Client: Which surface of the target does this nanobody cover? The target is the THUMP domain of ribosomal RNA large subunit methyltransferase K/L from Marinobacter nauticus.

Target: SGYRACLWSRLANRVILNVADVDARSADELYAGVVDLDWQAHIPAGGSFRVTFLGQNEAIRNTQFGAQKVKDGIVDSIRGAGAPRPSVAPKDPDVTVSARLNRGRLSLGIDL

Starting nanobody: QVQLQESGGGLVQPGGSLRLSCAASGFTVSGSHMSWVRQAPGEGREWVSDIRGFKDVTFYADSVKGRFTIARDNVKNTLYLLMDSLKSDDTAVYYCARPGKKSLNYGEPSERHWGQGTQVTVSS

Structure prediction before any mutation:
Amino acid sequence: SGYRACLWSRLANRVILNVADVDARSADELYAGVVDLDWQAHIPAGGSFRVTFLGQNEAIRNTQFGAQKVKDGIVDSIRGAGAPRPSVAPKDPDVTVSARLNRGRLSLGIDL
Amino acid sequence: QVQLQESGGGLVQPGGSLRLSCAASGFTVSGSHMSWVRQAPGEGREWVSDIRGFKDVTFYADSVKGRFTIARDNVKNTLYLLMDSLKSDDTAVYYCARPGKKSLNYGEPSERHWGQGTQVTVSS
């Protein structure tokens, strides 16, 4: 499914690998859903990442706040797995994480 | 090797209180997703409460919200469930659990770990 979506995205000159959906009716829900995911399997040890965040709802009213919560969850997930802490790189990251908020749900993907 | 051992259950009157403990080994409770789950006689397992991440974000089932508190002591590597205003419907075996992390590919959780359980009985 994520693999098939990636194939279609090549026609749009963009590839997004996998999708995870988390509840995001509050900042706590968003953080909790993100921290539960196995980010250490997808961000190289000691590597860098960036979050792009689109959308808003009543609890997450600006994209910078949403992006920060996603970054916090990713970092804490990797720390909790005992892996080296990743860095946030606004330019030339190893991994770009795409986050799209629609009402009470956050869709997450990795932009290849 | 991951191990979880619950304690603190017992017989209590309605309106009473108990504190359950879950001693963990083989991993660090701090920053982990930890859960309490209960199973009443003849019923399936029912989720009670979660604590997640280093920010200790907590969630509760509606049936226990306002009466139960999940907490952890990172020095003792122990998870707690503080239960107040107990009702007969809270009678169950309570399990400490470490749910597996979800895969970024469709969120399927990995292997779960469970304790042996501790019996809570609320009876007058």

Consultant: It covers an acidic, largely helical face and an adjoining loop. Structures and changes in binding alike are computed here, with no measurement to confirm them. Numbering is sequential along each chain and follows no antibody scheme. Each mutant is built on and compared with the reference, the best design so far.

Client: What do F59K and K102F do?

Consultant: Predicted affinity decreases sharply. F59 in CDR2 lies against target D28, E29 and A32, while K102 in CDR3 pairs its backbone with those of target D36 and D38. The mutant has no reliable pose, so neither edit can be singled out.

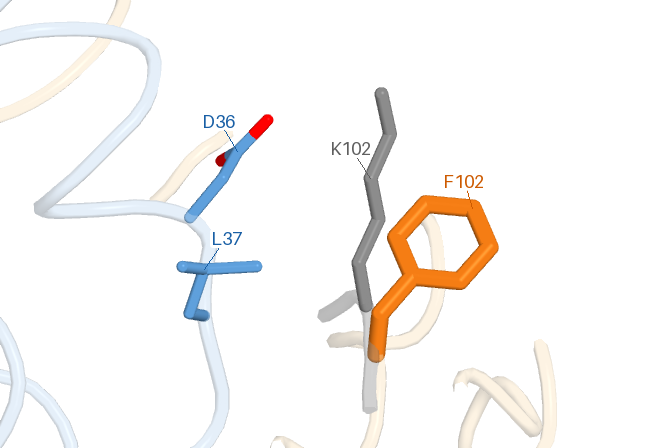
K102F beside target D36 and L37, with the old side chain gray, the new one orange and target residues blue. Each close-up shows one of several predicted models, with close polar atoms joined by dashes; the text follows the consensus of the predictions, so the two can differ.

Client: And Y106T?

Consultant: It scores above the reference and replaces it. The CDR3 tyrosine only grazes target V19, and threonine only grazes target R4. Binder N105 gains a hydrogen bond to target H42, so the smaller residue may help its neighbor settle.

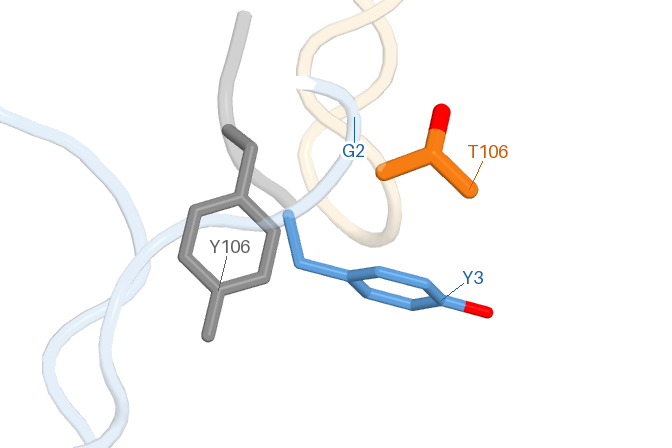
Y106T near target G2 and Y3, with the old binder laid onto the new pose.

Client: What about F54W, K101M and E108S?

Consultant: Predicted affinity is much lower. In the reference, F54 rests on target D76, R79 and G80, K101 hydrogen-bonds to target S77, and E108 has no lasting contact. Tryptophan might be too bulky, but without a dependable pose that is conjecture.

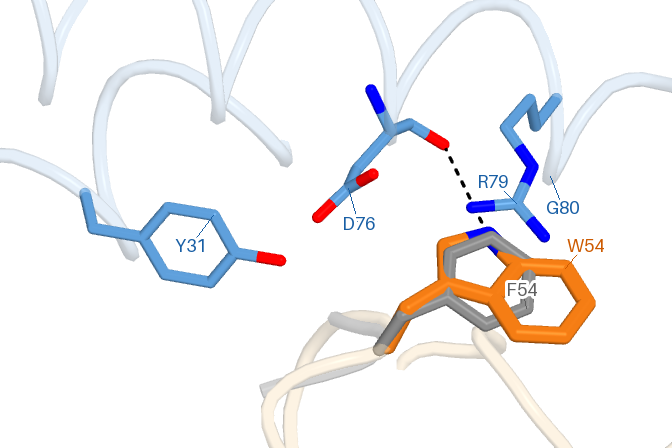
F54W among target Y31, D76, R79 and G80.

Client: How do F54N, K55V and N105W fare?

Consultant: They score far below the reference. The edits remove the F54 ring, the K55 charge that pairs with target D72, and the N105 amide that bonds to target H42. Any of these could matter, and the mutant cannot be placed with confidence.

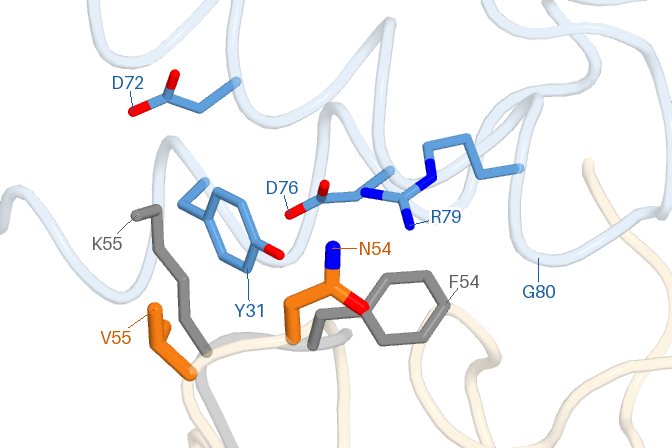
F54N and K55V with target Y31, D72, D76, R79 and G80.

Client: What happens with N105F and R112I?

Consultant: Predicted affinity increases, and both edits carry forward. F105 trades the hydrogen bond to target H42 for packing against Y3, L17 and H42, while contacts shift around binder R52, F59 and K101. Position 112 has no stable contact either way, so the ring covering a partly nonpolar patch is the likelier cause, though it is not tested alone.

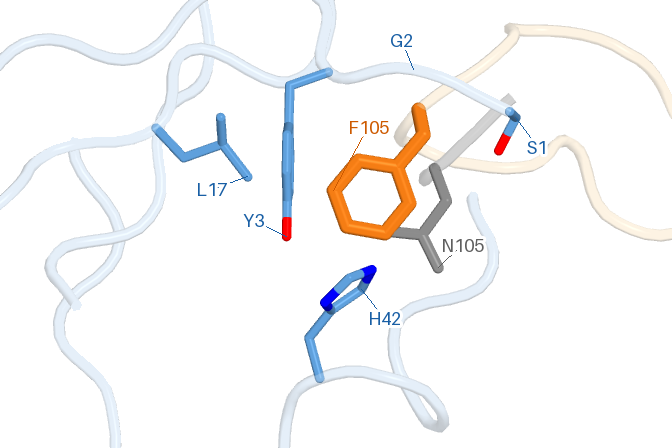
N105F with target Y3, L17 and H42.

Client: And K101Y with L104R?

Consultant: Predicted affinity decreases greatly. L104 nestles among target V19, L37, D38, W39 and H42. Arginine keeps only V19, and binder F105 loses target Y3, L17 and H42. Y101 gives up lysine's hydrogen bond to target V35 but keeps its packing and bonds to the S77 and A81 backbones. That suggests the trouble is a charge in leucine's largely hydrophobic site.

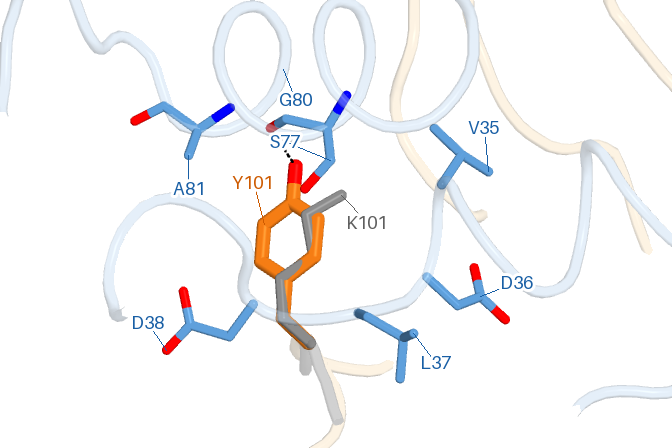
K101Y with target V35 through D38, S77 and A81.

Client: What comes of R52Y, K55R and P99I?

Consultant: Predicted affinity is higher, making this the reference. Y52 gives up arginine's salt bridge to target D36 but adds V35 to its contacts with A32 and D36, and binder K102 now bridges to D36. R55 pairs with both target D72 and D76, where lysine reaches only D72, as suits arginine's broader charged group. Position 99 makes no steady contact. Both CDR2 edits plausibly help, but their shares are unknown.

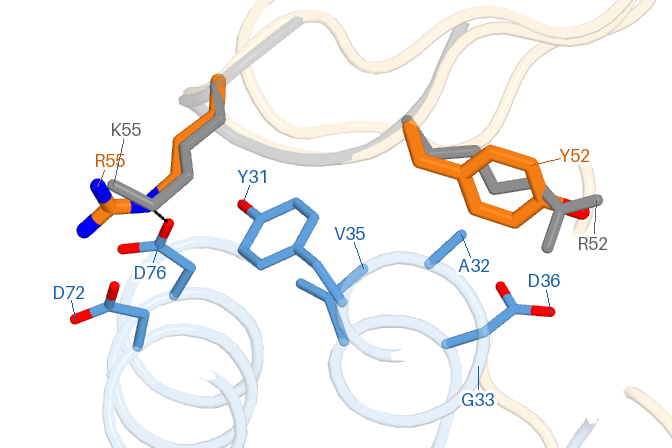
R52Y and K55R with target Y31, A32, V35, D36, D72 and D76.

Client: How about H33S and E108T?

Consultant: This mutant scores below the reference. H33 in CDR1 both hydrogen-bonds to target D36 and presses against it, whereas serine keeps only the bond. Neither residue at 108 engages the target, so the lost ring contact may be responsible.

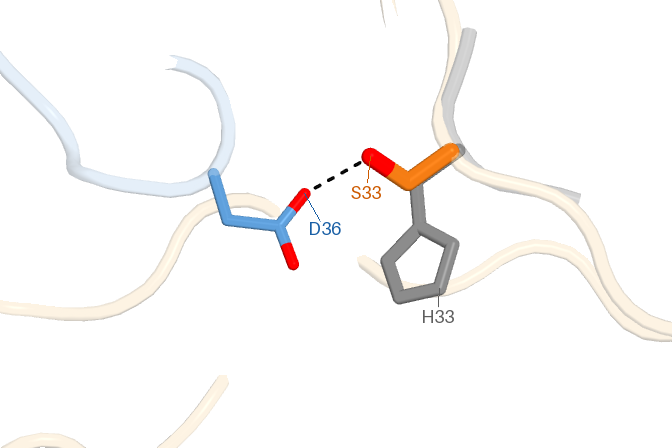
H33S beside target D36.

Client: What do F59R, L104I and T106K give?

Consultant: A much lower predicted affinity. R59 loses the ring's contacts with target D28, E29 and A32 and forms no salt bridge, despite the nearby acids. I104 keeps leucine's partners, position 106 stays unengaged, and binder K102 loses its packing against target D36. Losing F59 seems the main cost, although isoleucine's different branching could contribute.

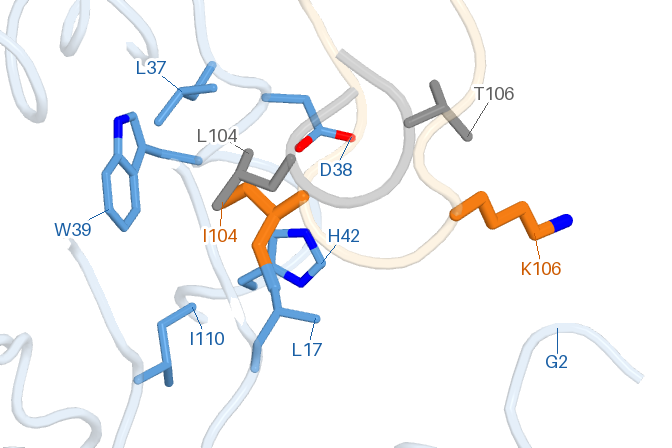
L104I and T106K with target G2, L37, D38, W39 and H42.

Client: And Y52F, V57Q and T106I?

Consultant: Together they score far below the reference. F52 retains tyrosine's partners, Q57 keeps valine's and adds a hydrogen bond to target D28, and I106 makes no lasting contact. Binder K102 again loses packing against target D36, but the contacts do not explain so large a drop.

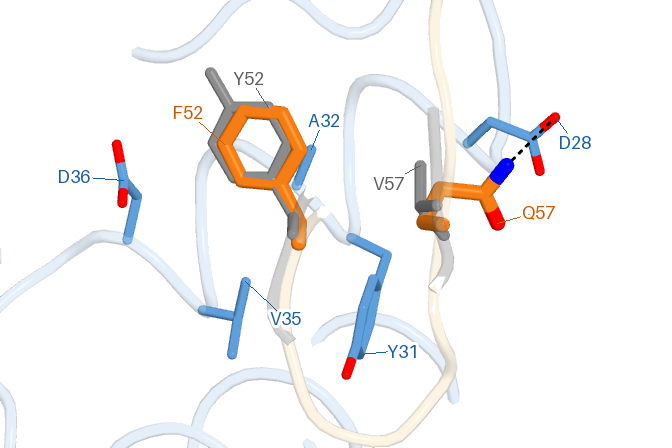
Y52F and V57Q with target D28, Y31, A32, V35 and D36.

Client: What does K101I do alone?

Consultant: Predicted affinity is essentially unchanged, and the reference keeps lysine. Isoleucine still touches target L37 and D38 but loses D36, S77 and the hydrogen bond to the V35 backbone. Binder L104 swaps packing against target D38 for a backbone hydrogen bond. Lysine's extra contacts appear dispensable or compensated.

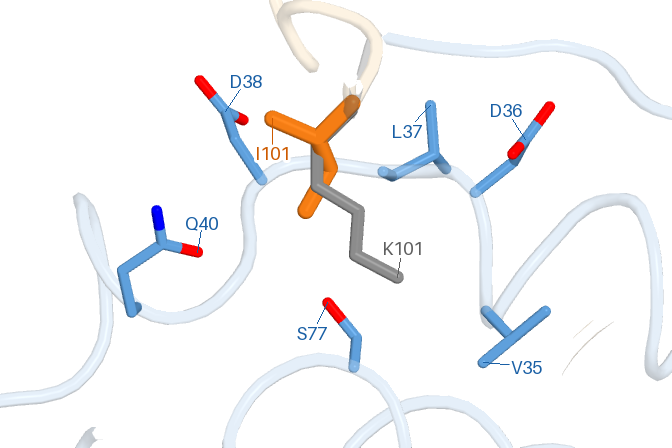
K101I with target V35 through D38, Q40 and S77.

Client: And V57H?

Consultant: Predicted affinity decreases. Like valine, histidine sits against target D28 and Y31, and it adds a hydrogen bond to D28. However, binder F54 loses its backbone hydrogen bond to Y31. A larger polar residue may unsettle CDR2 by more than its new bond repays.

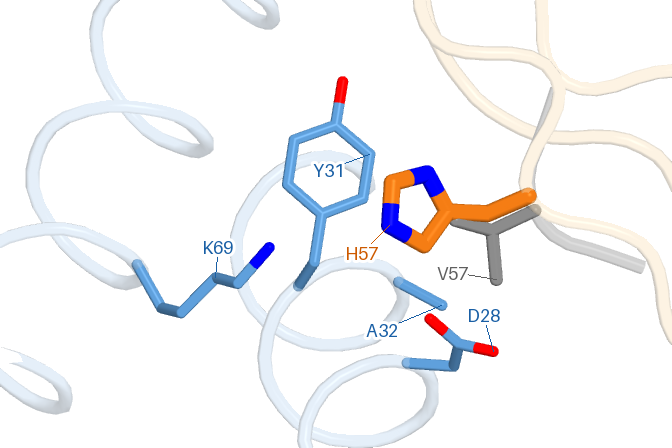
V57H with target D28, Y31, A32 and K69.

Client: How does K101V compare?

Consultant: It scores about level with the reference, which stays. Valine touches target D36, L37 and D38, losing S77 and the bond to V35, while binder L104 gains a backbone hydrogen bond to D38. As with isoleucine, the charge at 101 seems unnecessary.

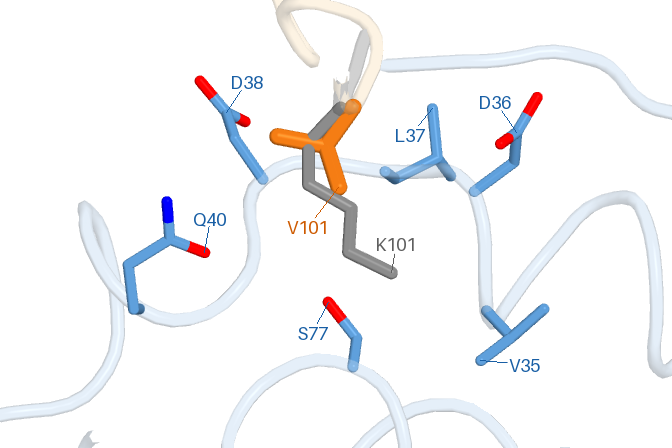
K101V with target V35 through D38, Q40 and S77.

Client: What about F54R, F59P and K101L?

Consultant: Predicted affinity is far lower, and no trustworthy pose emerges. The binder loses two rings, one over target D76, R79 and G80 and one over D28, E29 and A32, and proline may also distort its backbone. Since position 101 tolerates other aliphatic residues, the ring edits are the stronger suspects.

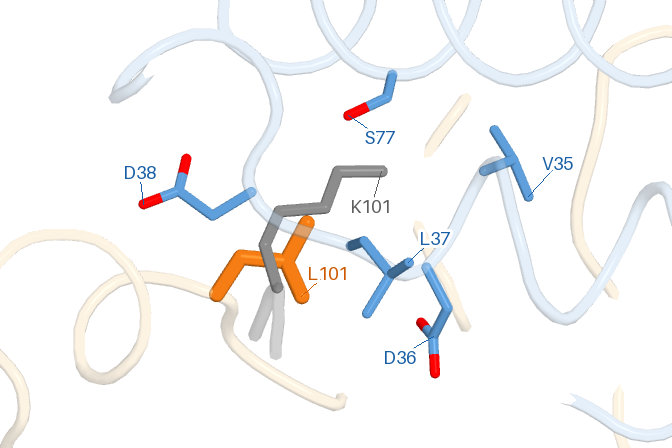
K101L near target V35 through D38 and S77, with the mutant laid onto the reference pose.

Client: And F59Y, K102F and L104Q?

Consultant: Predicted affinity decreases steeply. The edits add a hydroxyl to the ring beside target A32, remove the charge paired with target D36, and put a polar amide in place of the leucine beside target L37 and W39. The new pose is too uncertain to apportion blame.

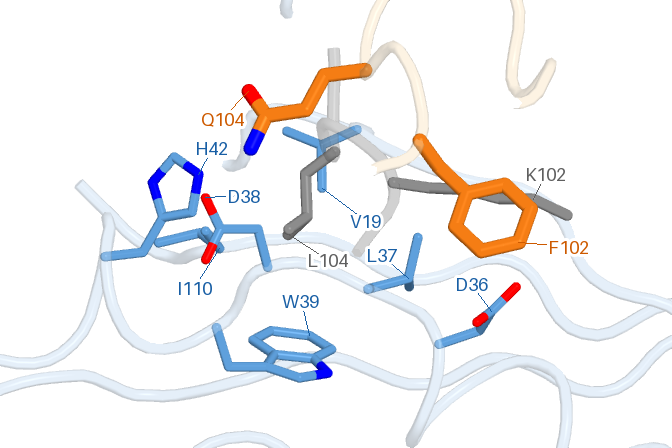
L104Q and K102F near target V19, D36, L37, W39 and H42, with the mutant laid onto the reference pose.

Client: How do V57W, S103L and F105T fare?

Consultant: They score far below the reference. V57 meets target D28 and Y31, S103 merely brushes target L37, and F105 covers target Y3, L17, V19 and H42. Crowding at 57 and the missing ring at 105 are plausible causes, but there is no credible pose to check them against.

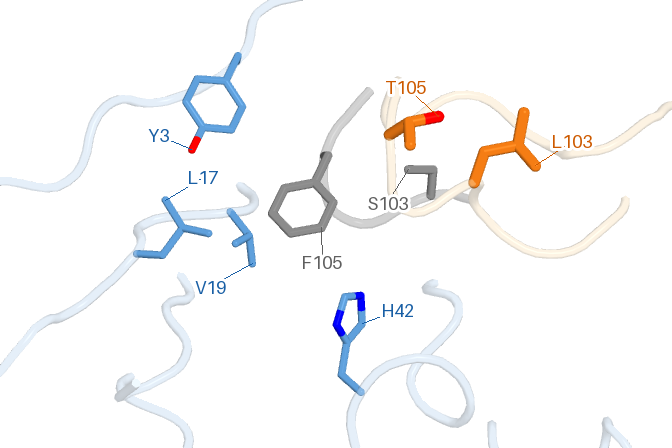
F105T and S103L near target Y3, L17, V19 and H42, with the mutant laid onto the reference pose.

Client: Which design is best overall?

Consultant: The one carrying R52Y, K55R, P99I, N105F, Y106T and R112I. Its predicted affinity is far higher than the starting nanobody's, and its interface is modelled with confidence.

Final nanobody: QVQLQESGGGLVQPGGSLRLSCAASGFTVSGSHMSWVRQAPGEGREWVSDIYGFRDVTFYADSVKGRFTIARDNVKNTLYLLMDSLKSDDTAVYYCARIGKKSLFTGEPSEIHWGQGTQVTVSS

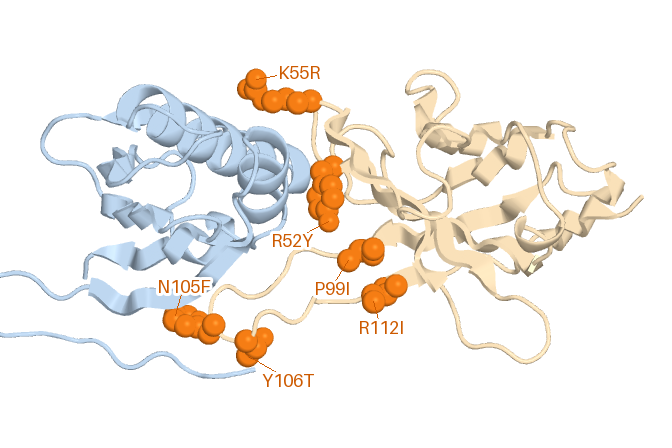
The whole final complex, with the target pale blue, the binder pale orange and side chains that differ from the start as orange spheres.

Client: So what does this target want from a binder?

Consultant: The predictions favor aromatic rings at binder 52, 54 and 59 lying on the helices, with compact valine at 57. In CDR3 they favor leucine at 104 and phenylalanine at 105 over the patch around target V19 and H42. The acids are met by binder R55, pairing with target D72 and D76, and by binder H33 and K102 at target D36. Most of these preferences are inferred from combined edits. Single edits favor threonine over tyrosine at 106 and valine over histidine at 57, while 101 accepts lysine, isoleucine or valine.

The predictions argue against removing the interface rings, enlarging 57, or making 104 polar or charged. Acidic as this surface is, no mutant that swaps a contacting hydrophobic side chain for a positive one comes close to its reference.